An antibody aimed at this site faces a mixed chemical problem. The surface is mostly loops, where charged side chains sit among prolines, aliphatic groups and exposed backbone. A binder has to cover the greasy parts without stranding polar groups that would otherwise be in water.

The target is a ricin B lectin domain-containing protein from Amanita thiersii Skay4041, possibly just one domain of it. Every structure and binding outcome here is computed, not measured.

Target sequence: MSESLQSGHYFIYHGNDLVGRDRREDRSLLPKHIFNKTDDKEPQWTIEALHDGRYKLYARGSPTGVEKGHVVAFLINQARAEEWHITPIRGLKGEYEISSGSKAFWEVSEPGKHSMIKAVPSTGRPEKETIPNPRFIFKIVAVPVGHEE

Starting antibody Fv: VH: EVQLQESGPSLVKPSQTLSLTCSVTGDSVSSEYWSWIRKFPGNKLEYMGYIDDEGSTYYHPSLKSRISITRDTSKNQYYLQLNSVTTEDTATYYCASGSDEVWGAGTTVTVSS VL: DIVLTQSPATLSVTPGDSVSLSCRASQSIKWYLHWYQQKSHESPRLLIKYTLLSESGIPSRFSGSGSGTDFTLSINSVETEDFGMYFCQQVKTSNRTFGGGTKLEIK

The predicted pose of the binder on its target:
Amino acid sequence: MSESLQSGHYFIYHGNDLVGRDRREDRSLLPKHIFNKTDDKEPQWTIEALHDGRYKLYARGSPTGVEKGHVVAFLINQARAEEWHITPIRGLKGEYEISSGSKAFWEVSEPGKHSMIKAVPSTGRPEKETIPNPRFIFKIVAVPVGHEE
Amino acid sequence: EVQLQESGPSLVKPSQTLSLTCSVTGDSVSSEYWSWIRKFPGNKLEYMGYIDDEGSTYYHPSLKSRISITRDTSKNQYYLQLNSVTTEDTATYYCASGSDEVWGAGTTVTVSS
Amino acid sequence: DIVLTQSPATLSVTPGDSVSLSCRASQSIKWYLHWYQQKSHESPRLLIKYTLLSESGIPSRFSGSGSGTDFTLSINSVETEDFGMYFCQQVKTSNRTFGGGTKLEIK
Repeated sequence: MSESLQSGHYFIYHGNDLVGRDRREDRSLLPKHIFNKTDDKEPQWTIEALHDGRYKLYARGSPTGVEKGHVVAFLINQARAEEWHITPIRGLKGEYEISSGSKAFWEVSEPGKHSMIKAVPSTGRPEKETIPNPRFIFKIVAVPVGHEE
Repeated sequence: EVQLQESGPSLVKPSQTLSLTCSVTGDSVSSEYWSWIRKFPGNKLEYMGYIDDEGSTYYHPSLKSRISITRDTSKNQYYLQLNSVTTEDTATYYCASGSDEVWGAGTTVTVSS
Repeated sequence: DIVLTQSPATLSVTPGDSVSLSCRASQSIKWYLHWYQQKSHESPRLLIKYTLLSESGIPSRFSGSGSGTDFTLSINSVETEDFGMYFCQQVKTSNRTFGGGTKLEIK
């Protein structure tokens, strides 16, 4: 196990684009979407490593899960949140697939654009590919010491 | 941080063997793929081949009869040998890591009588 | 045997212009395409790997798109430091074939 993440604070990227909640959200308590190329300049994530090797991912303190085919942060009803698998990509250092079991994979459907992160049932891998479709690949980078809250 | 540095002669005569060394620091030569690439006058790049983490090699078919890529894990180096060179082999030769795509600075080799 | 055709061969632009560089493969390479920049007297620098994934430290004005056989490197608002050669490389097969390159030069 050479690439397990520790509990802590992180940035999540797709390529050079930051992933997270938008700064501009409605004021309801409804679930909040997670975006590729968010308008937040420093969207810090809290990642909690669980004893079974899965993870909870918190966006602005709210745990994330799936609603209507999208990755969302739950402000209330937080038991709906997922315990995510964060799977290293062989040959791509610091790059991961993020999923919940075999059924909910994080996908950037519009790379390079502000768009909601989807949670899709399959990566569309038709066979034994070592490098998955890059739409499913995320970089997870620890926040430098002194930047943490 | 991975760093690669090429070394070897800058001038080789036709029909001789071109021998180059790549010195690797910041990673083990046995932990990943290591490549040789060359750039001809006129900005054409040719992928020559690699040696993998198990010591197995791949060679571009156009070079297969003349090329050898080897390594020495105790020195953390890998090597290019290109036999029976001609003026067509004049190029800048680069070593590169396969997975990180880190390149050396390159060494220019002229094949001339 | 996969051939990569880059077009145009030369692209003359003024700083501030936005440009697109084309790479076409003779058969599908799915997403297995890298883009490199090479300035005069420097070694190639990896910009984009696997069609979409920008390397760390690459300015956000560089982006990749495409799939299958048609690929594009986009440079939004070209800066003076961007002039030089650009190469695509297929990495689906062990041949790891390069395209012929596009020269980006000042108009």

Numbering runs sequentially along each chain. HC and LC mark the binder's heavy and light chains, and residues without either label belong to the target.

The starting design is the first lead. In CDR-L1, LC Trp31 and LC Tyr32 hydrogen-bond to the backbone of the Ile131–Pro132 stretch, while CDR-L2 lies against Leu92, Pro111, Ile131, Pro134 and Ile137.

## Candidate 1

For binding to the target, LC K49L with LC L52S is predicted to be very harmful. In the current lead, framework residue LC Lys49 rests on Leu92, and LC Leu52 in CDR-L2 covers Pro111 and Pro134. The variant has no reliable pose. Serine could leave the prolines uncovered, but the lost charge may also matter.

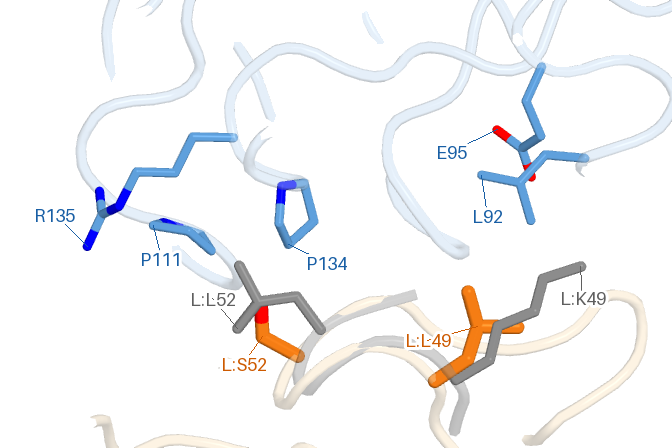
LC K49L and LC L52S, overlaid on the earlier pose near Leu92, Glu95, Pro111 and Pro134, with old side chains gray, new ones orange and target residues blue. Each close-up shows one of several predicted models, with close polar atoms joined by dashes; a bond that most other predictions lack is treated as absent in the text.

## Candidate 2

The variant carrying HC S99E and LC Y50R is expected to associate far less readily than the current lead. HC Ser99 in CDR-H3 has no steady contact, whereas LC Tyr50 in CDR-L2 lies on Leu92 and Ile131. No dependable placement emerges, perhaps because a charged arginine suits those aliphatic neighbors poorly.

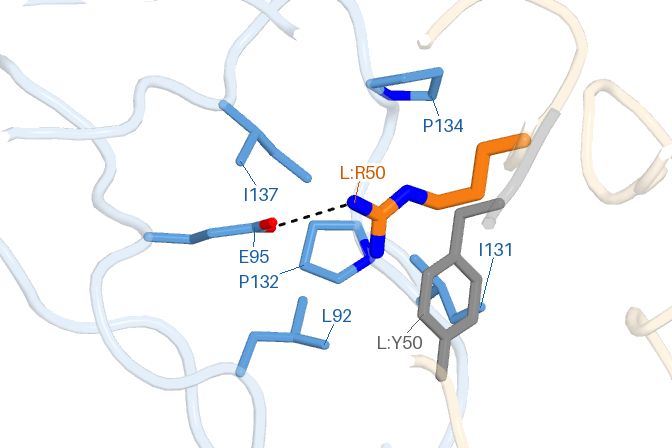
LC Y50R near Leu92, Ile131 and Pro134.

## Candidate 3

LC Y50W with LC L52M is classed as strongly affinity-reducing in the prediction. Both stay hydrophobic, yet the binding mode becomes uncertain. Shape may be the difficulty: tryptophan puts a larger ring beside Leu92 and Ile131, and methionine offers the prolines a longer, unbranched chain.

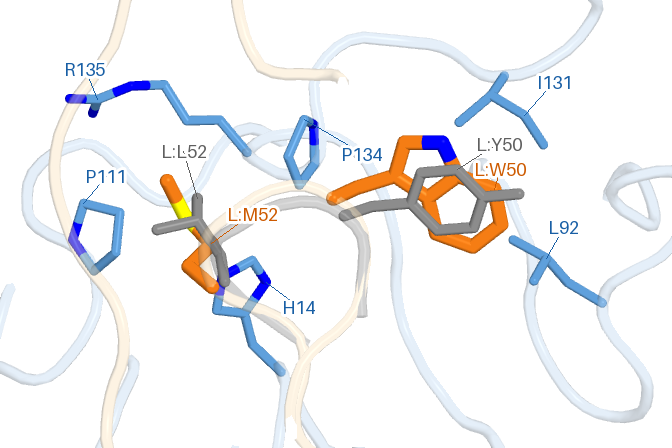
LC Y50W and LC L52M near Leu92, Pro111, Ile131 and Pro134.

## Candidate 4

The modeled complex suggests that HC D100E with LC Y50I tightens binding. LC Ile50 keeps the tyrosine's contacts with Leu92 and Ile131 and adds Pro134, while LC Lys49 now reaches Glu95. A compact, branched side chain plausibly fits this nonpolar patch better. HC position 100 in CDR-H3 has no steady contact before or after, though it could act indirectly. Both substitutions carry forward.

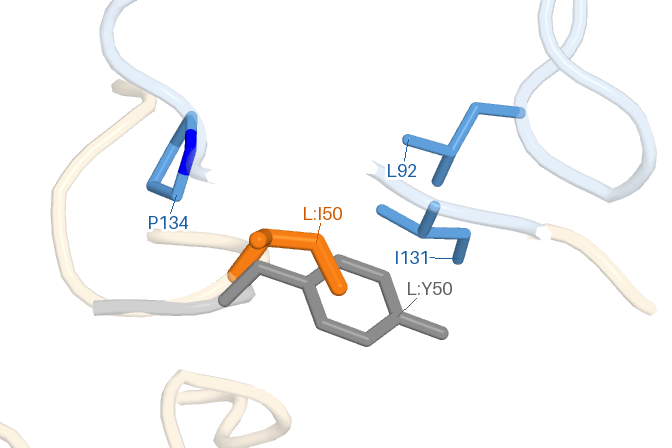
LC Y50I with Leu92, Ile131 and Pro134.

## Candidate 5

HC D27Q with LC L52G is predicted to harm binding. In CDR-H1, HC Asp27 forms a salt bridge with Lys93, which the neutral glutamine only grazes. LC Gly52 has no side chain to cover Pro111 and Pro134. Either loss could explain the decline.

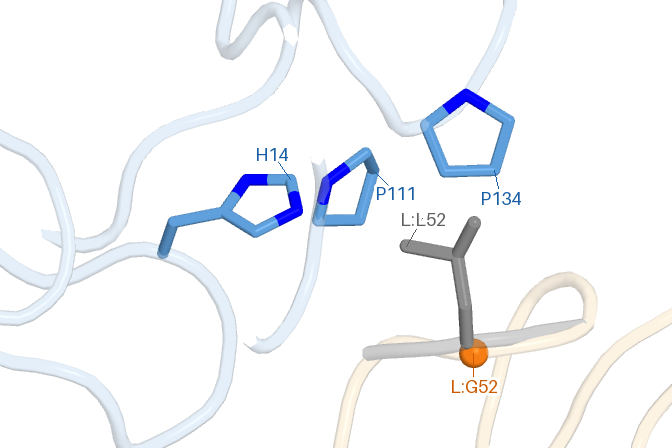
LC L52G near His14, Pro111 and Pro134.

## Candidate 6

With LC I50L and LC L52G, the antibody is expected to associate much less readily, and it has no trustworthy pose. The glycine also appears in the milder setback of candidate 5. This hints that moving the branch point at LC position 50 disturbs the fit against Leu92, Ile131 and Pro134, at least when the neighboring leucine is gone.

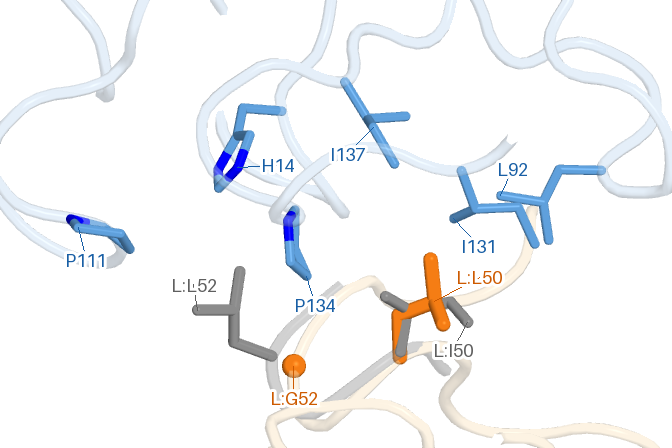
LC I50L and LC L52G near Leu92, Pro111, Ile131 and Pro134.

## Candidate 7

HC E32D with HC G98N is computed to be affinity-enhancing. These positions, in CDR-H1 and CDR-H3, make no steady target contact before or after, so the contacts do not explain the gain. The pair joins the current lead.

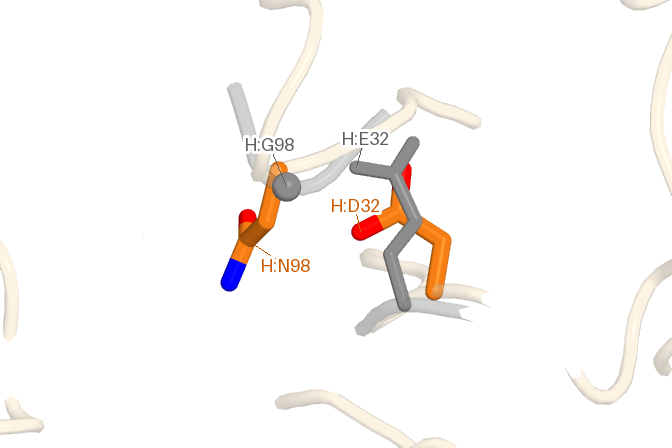
HC E32D and HC G98N, with no target residue close enough to draw.

## Candidate 8

The model suggests that HC Y33W with LC S54T loosens binding. HC Tyr33 in CDR-H1 hydrogen-bonds to Arg90, a contact that tryptophan loses. In CDR-L2, LC Thr54 stays against Asn16 and adds a backbone hydrogen bond to it, but LC Glu55 loses its own. That looks like a trade, and neither substitution can be singled out.

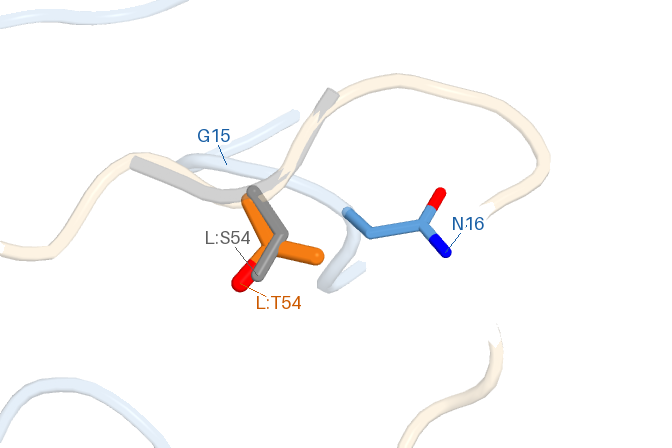
LC S54T beside Gly15 and Asn16.

## Candidate 9

For binding, HC Y33W with HC Y58A is predicted to be severely detrimental. The hydrogen bond to Arg90 disappears again. HC position 58 in CDR-H2 has no steady target contact as either residue, so the contacts leave the size of the drop unexplained.

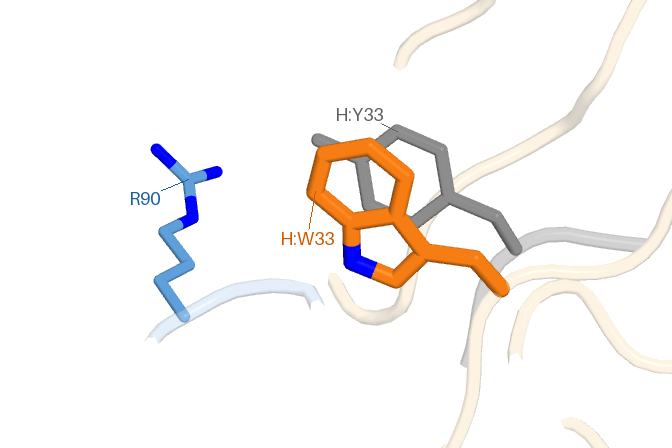
HC Y33W near Arg90.

## Candidate 10

The HC Y33W and HC E101G variant is expected to associate more readily than the current lead. HC Trp33 only brushes Arg90, and HC position 101 in CDR-H3 stays off the target, but HC Ser99 now meets Lys93. Glycine may let that loop settle differently. Both substitutions are kept, and evidently the tyrosine's hydrogen bond is dispensable in this setting.

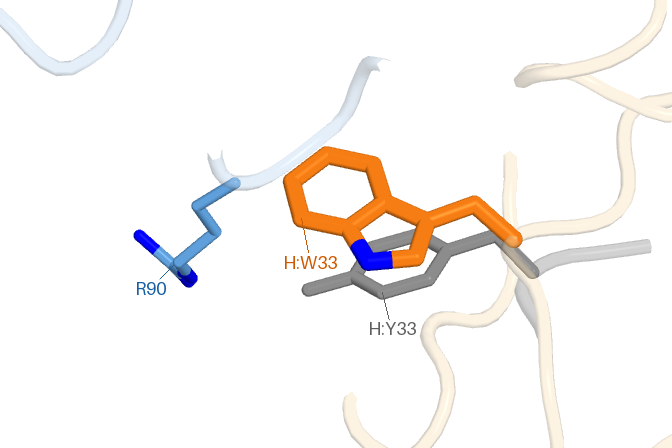
HC Y33W and the target's Arg90.

## Candidate 11

HC W33Y with HC E100D is classed as affinity-neutral in the model. Both restore starting residues, and their glancing contacts, with Arg90 and Lys93 respectively, persist. HC Ser99 gains a hydrogen bond to the Gly91 backbone without evident benefit. The result hints that HC E101G drives the previous gain. The current lead stays.

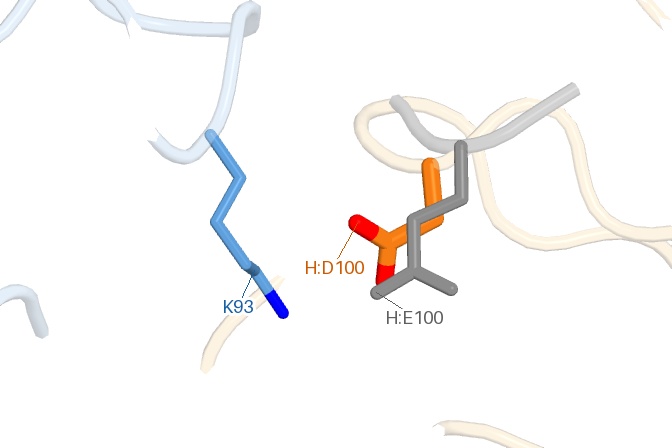
HC E100D near Lys93.

## Candidate 12

The modeled complex suggests that HC Y58A with LC E55V strengthens binding. LC Val55 in CDR-L2 keeps the glutamate's hydrogen bond to Asn16, which uses the binder's backbone and needs no acidic side chain. HC Ala58 remains off the target, while HC Trp33 gains contact with Gly91. Both HC residues also occur in candidate 9, so their effect seems to depend on context. The two substitutions carry forward.

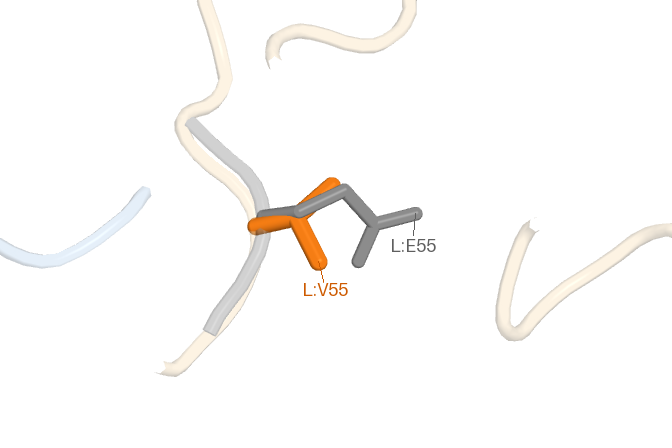
LC E55V, with no target residue within drawing range.

## Candidate 13

HC D32E with HC D53W is predicted to do substantial harm. HC Asp32 by now lies against Lys93, and the longer glutamate loses that contact. In CDR-H2, HC Trp53 swaps a salt bridge with Arg90 for contact with Met1. HC Ser31 also lets go of Lys93, and HC Trp33 and HC Asp52 of Arg90, suggesting that the heavy chain's whole grip shifts.

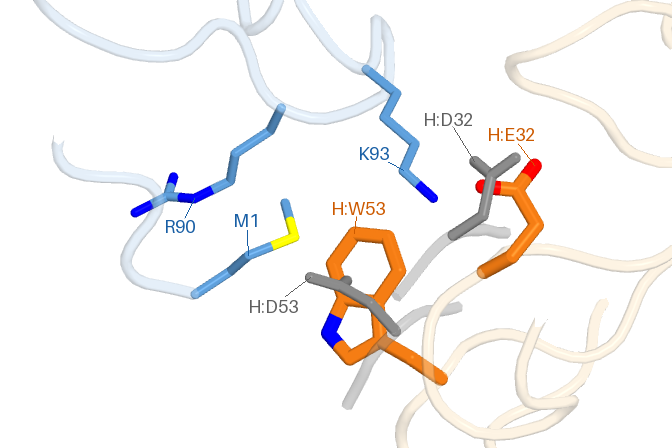
HC D32E and HC D53W with Met1, Arg90 and Lys93.

## Candidate 14

With LC K49R and LC L52M, association is expected to be far poorer. Locally, little looks amiss: arginine keeps the lysine's salt bridge to Glu95 and touches Leu92, while methionine keeps both prolines and adds His14. However, LC Leu53 loses Gly15, and the hydrogen bonds from LC Val55 to Asn16 and LC Ser56 to Lys139 vanish. The longer side chains may push CDR-L2 out of position.

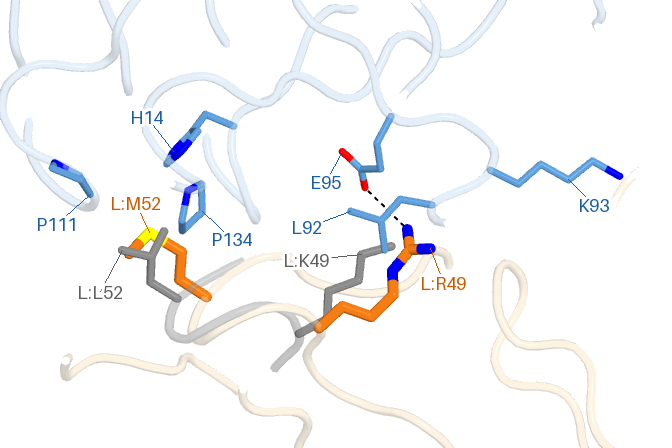
LC K49R and LC L52M with His14, Leu92, Glu95, Pro111 and Pro134.

## Candidate 15

HC D52R with HC D53A comes out as roughly affinity-neutral in the prediction. Both aspartates lose their salt bridges to Arg90, and the new arginine puts a like charge beside it, while LC Lys30 gains contact with Glu129. Those bridges may be worth little, as is common where water competes. This points to bulk or HC D32E, more than lost charge, in candidate 13. The current lead is retained.

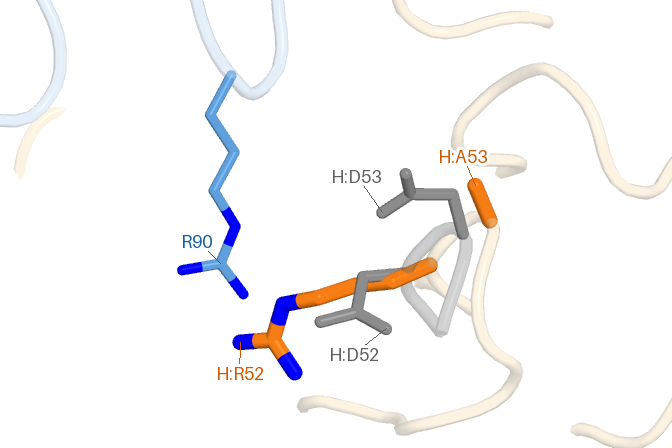
HC D52R and HC D53A near Arg90.

## What the predictions favor

The best design is candidate 12, predicted to bind far better than the start and with a confidently modeled interface. It carries HC E32D, Y33W, Y58A, G98N, D100E and E101G, plus LC Y50I and E55V.

Final sequence: VH: EVQLQESGPSLVKPSQTLSLTCSVTGDSVSSDWWSWIRKFPGNKLEYMGYIDDEGSTAYHPSLKSRISITRDTSKNQYYLQLNSVTTEDTATYYCASNSEGVWGAGTTVTVSS VL: DIVLTQSPATLSVTPGDSVSLSCRASQSIKWYLHWYQQKSHESPRLLIKITLLSVSGIPSRFSGSGSGTDFTLSINSVETEDFGMYFCQQVKTSNRTFGGGTKLEIK

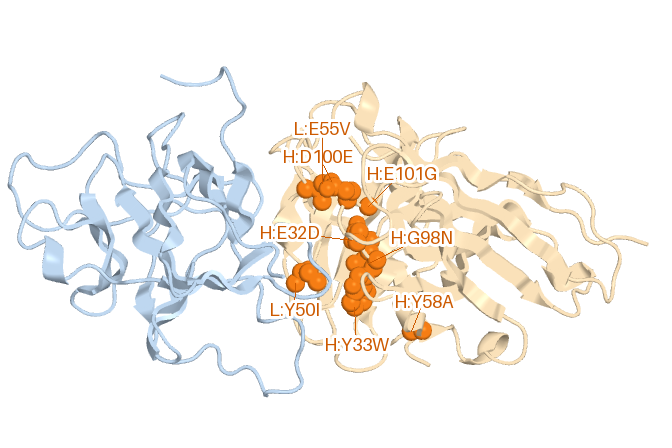
The final complex, with the target pale blue, the binder pale orange and side chains that differ from the start as orange spheres.

Because substitutions come in pairs, preferences at single positions remain inferences. The predictions chiefly favor branched aliphatic side chains on the nonpolar patch: LC Ile50 against Leu92, Ile131 and Pro134, and LC Leu52 across Pro111 and Pro134. LC Leu53, Trp31 and Tyr32 extend this surface, though they are never varied. Around it, LC Lys49 pairs with Glu95, and CDR-L2 hydrogen-bonds to Asn16 and Lys139.

On the heavy chain, the models favor keeping HC Asp27, Ser31 and Asp32 around Lys93, with glycine at HC position 101 and HC Asn98, which ends up hydrogen-bonded to the Gly91 backbone. HC position 33 accepts either tyrosine or tryptophan, and charge pairing with Arg90 appears negotiable.

The changes to avoid, on these predictions, are arginine, tryptophan or leucine at LC position 50, bulk at HC position 53, and replacement of LC Lys49 or LC Leu52, even by a chemically similar residue.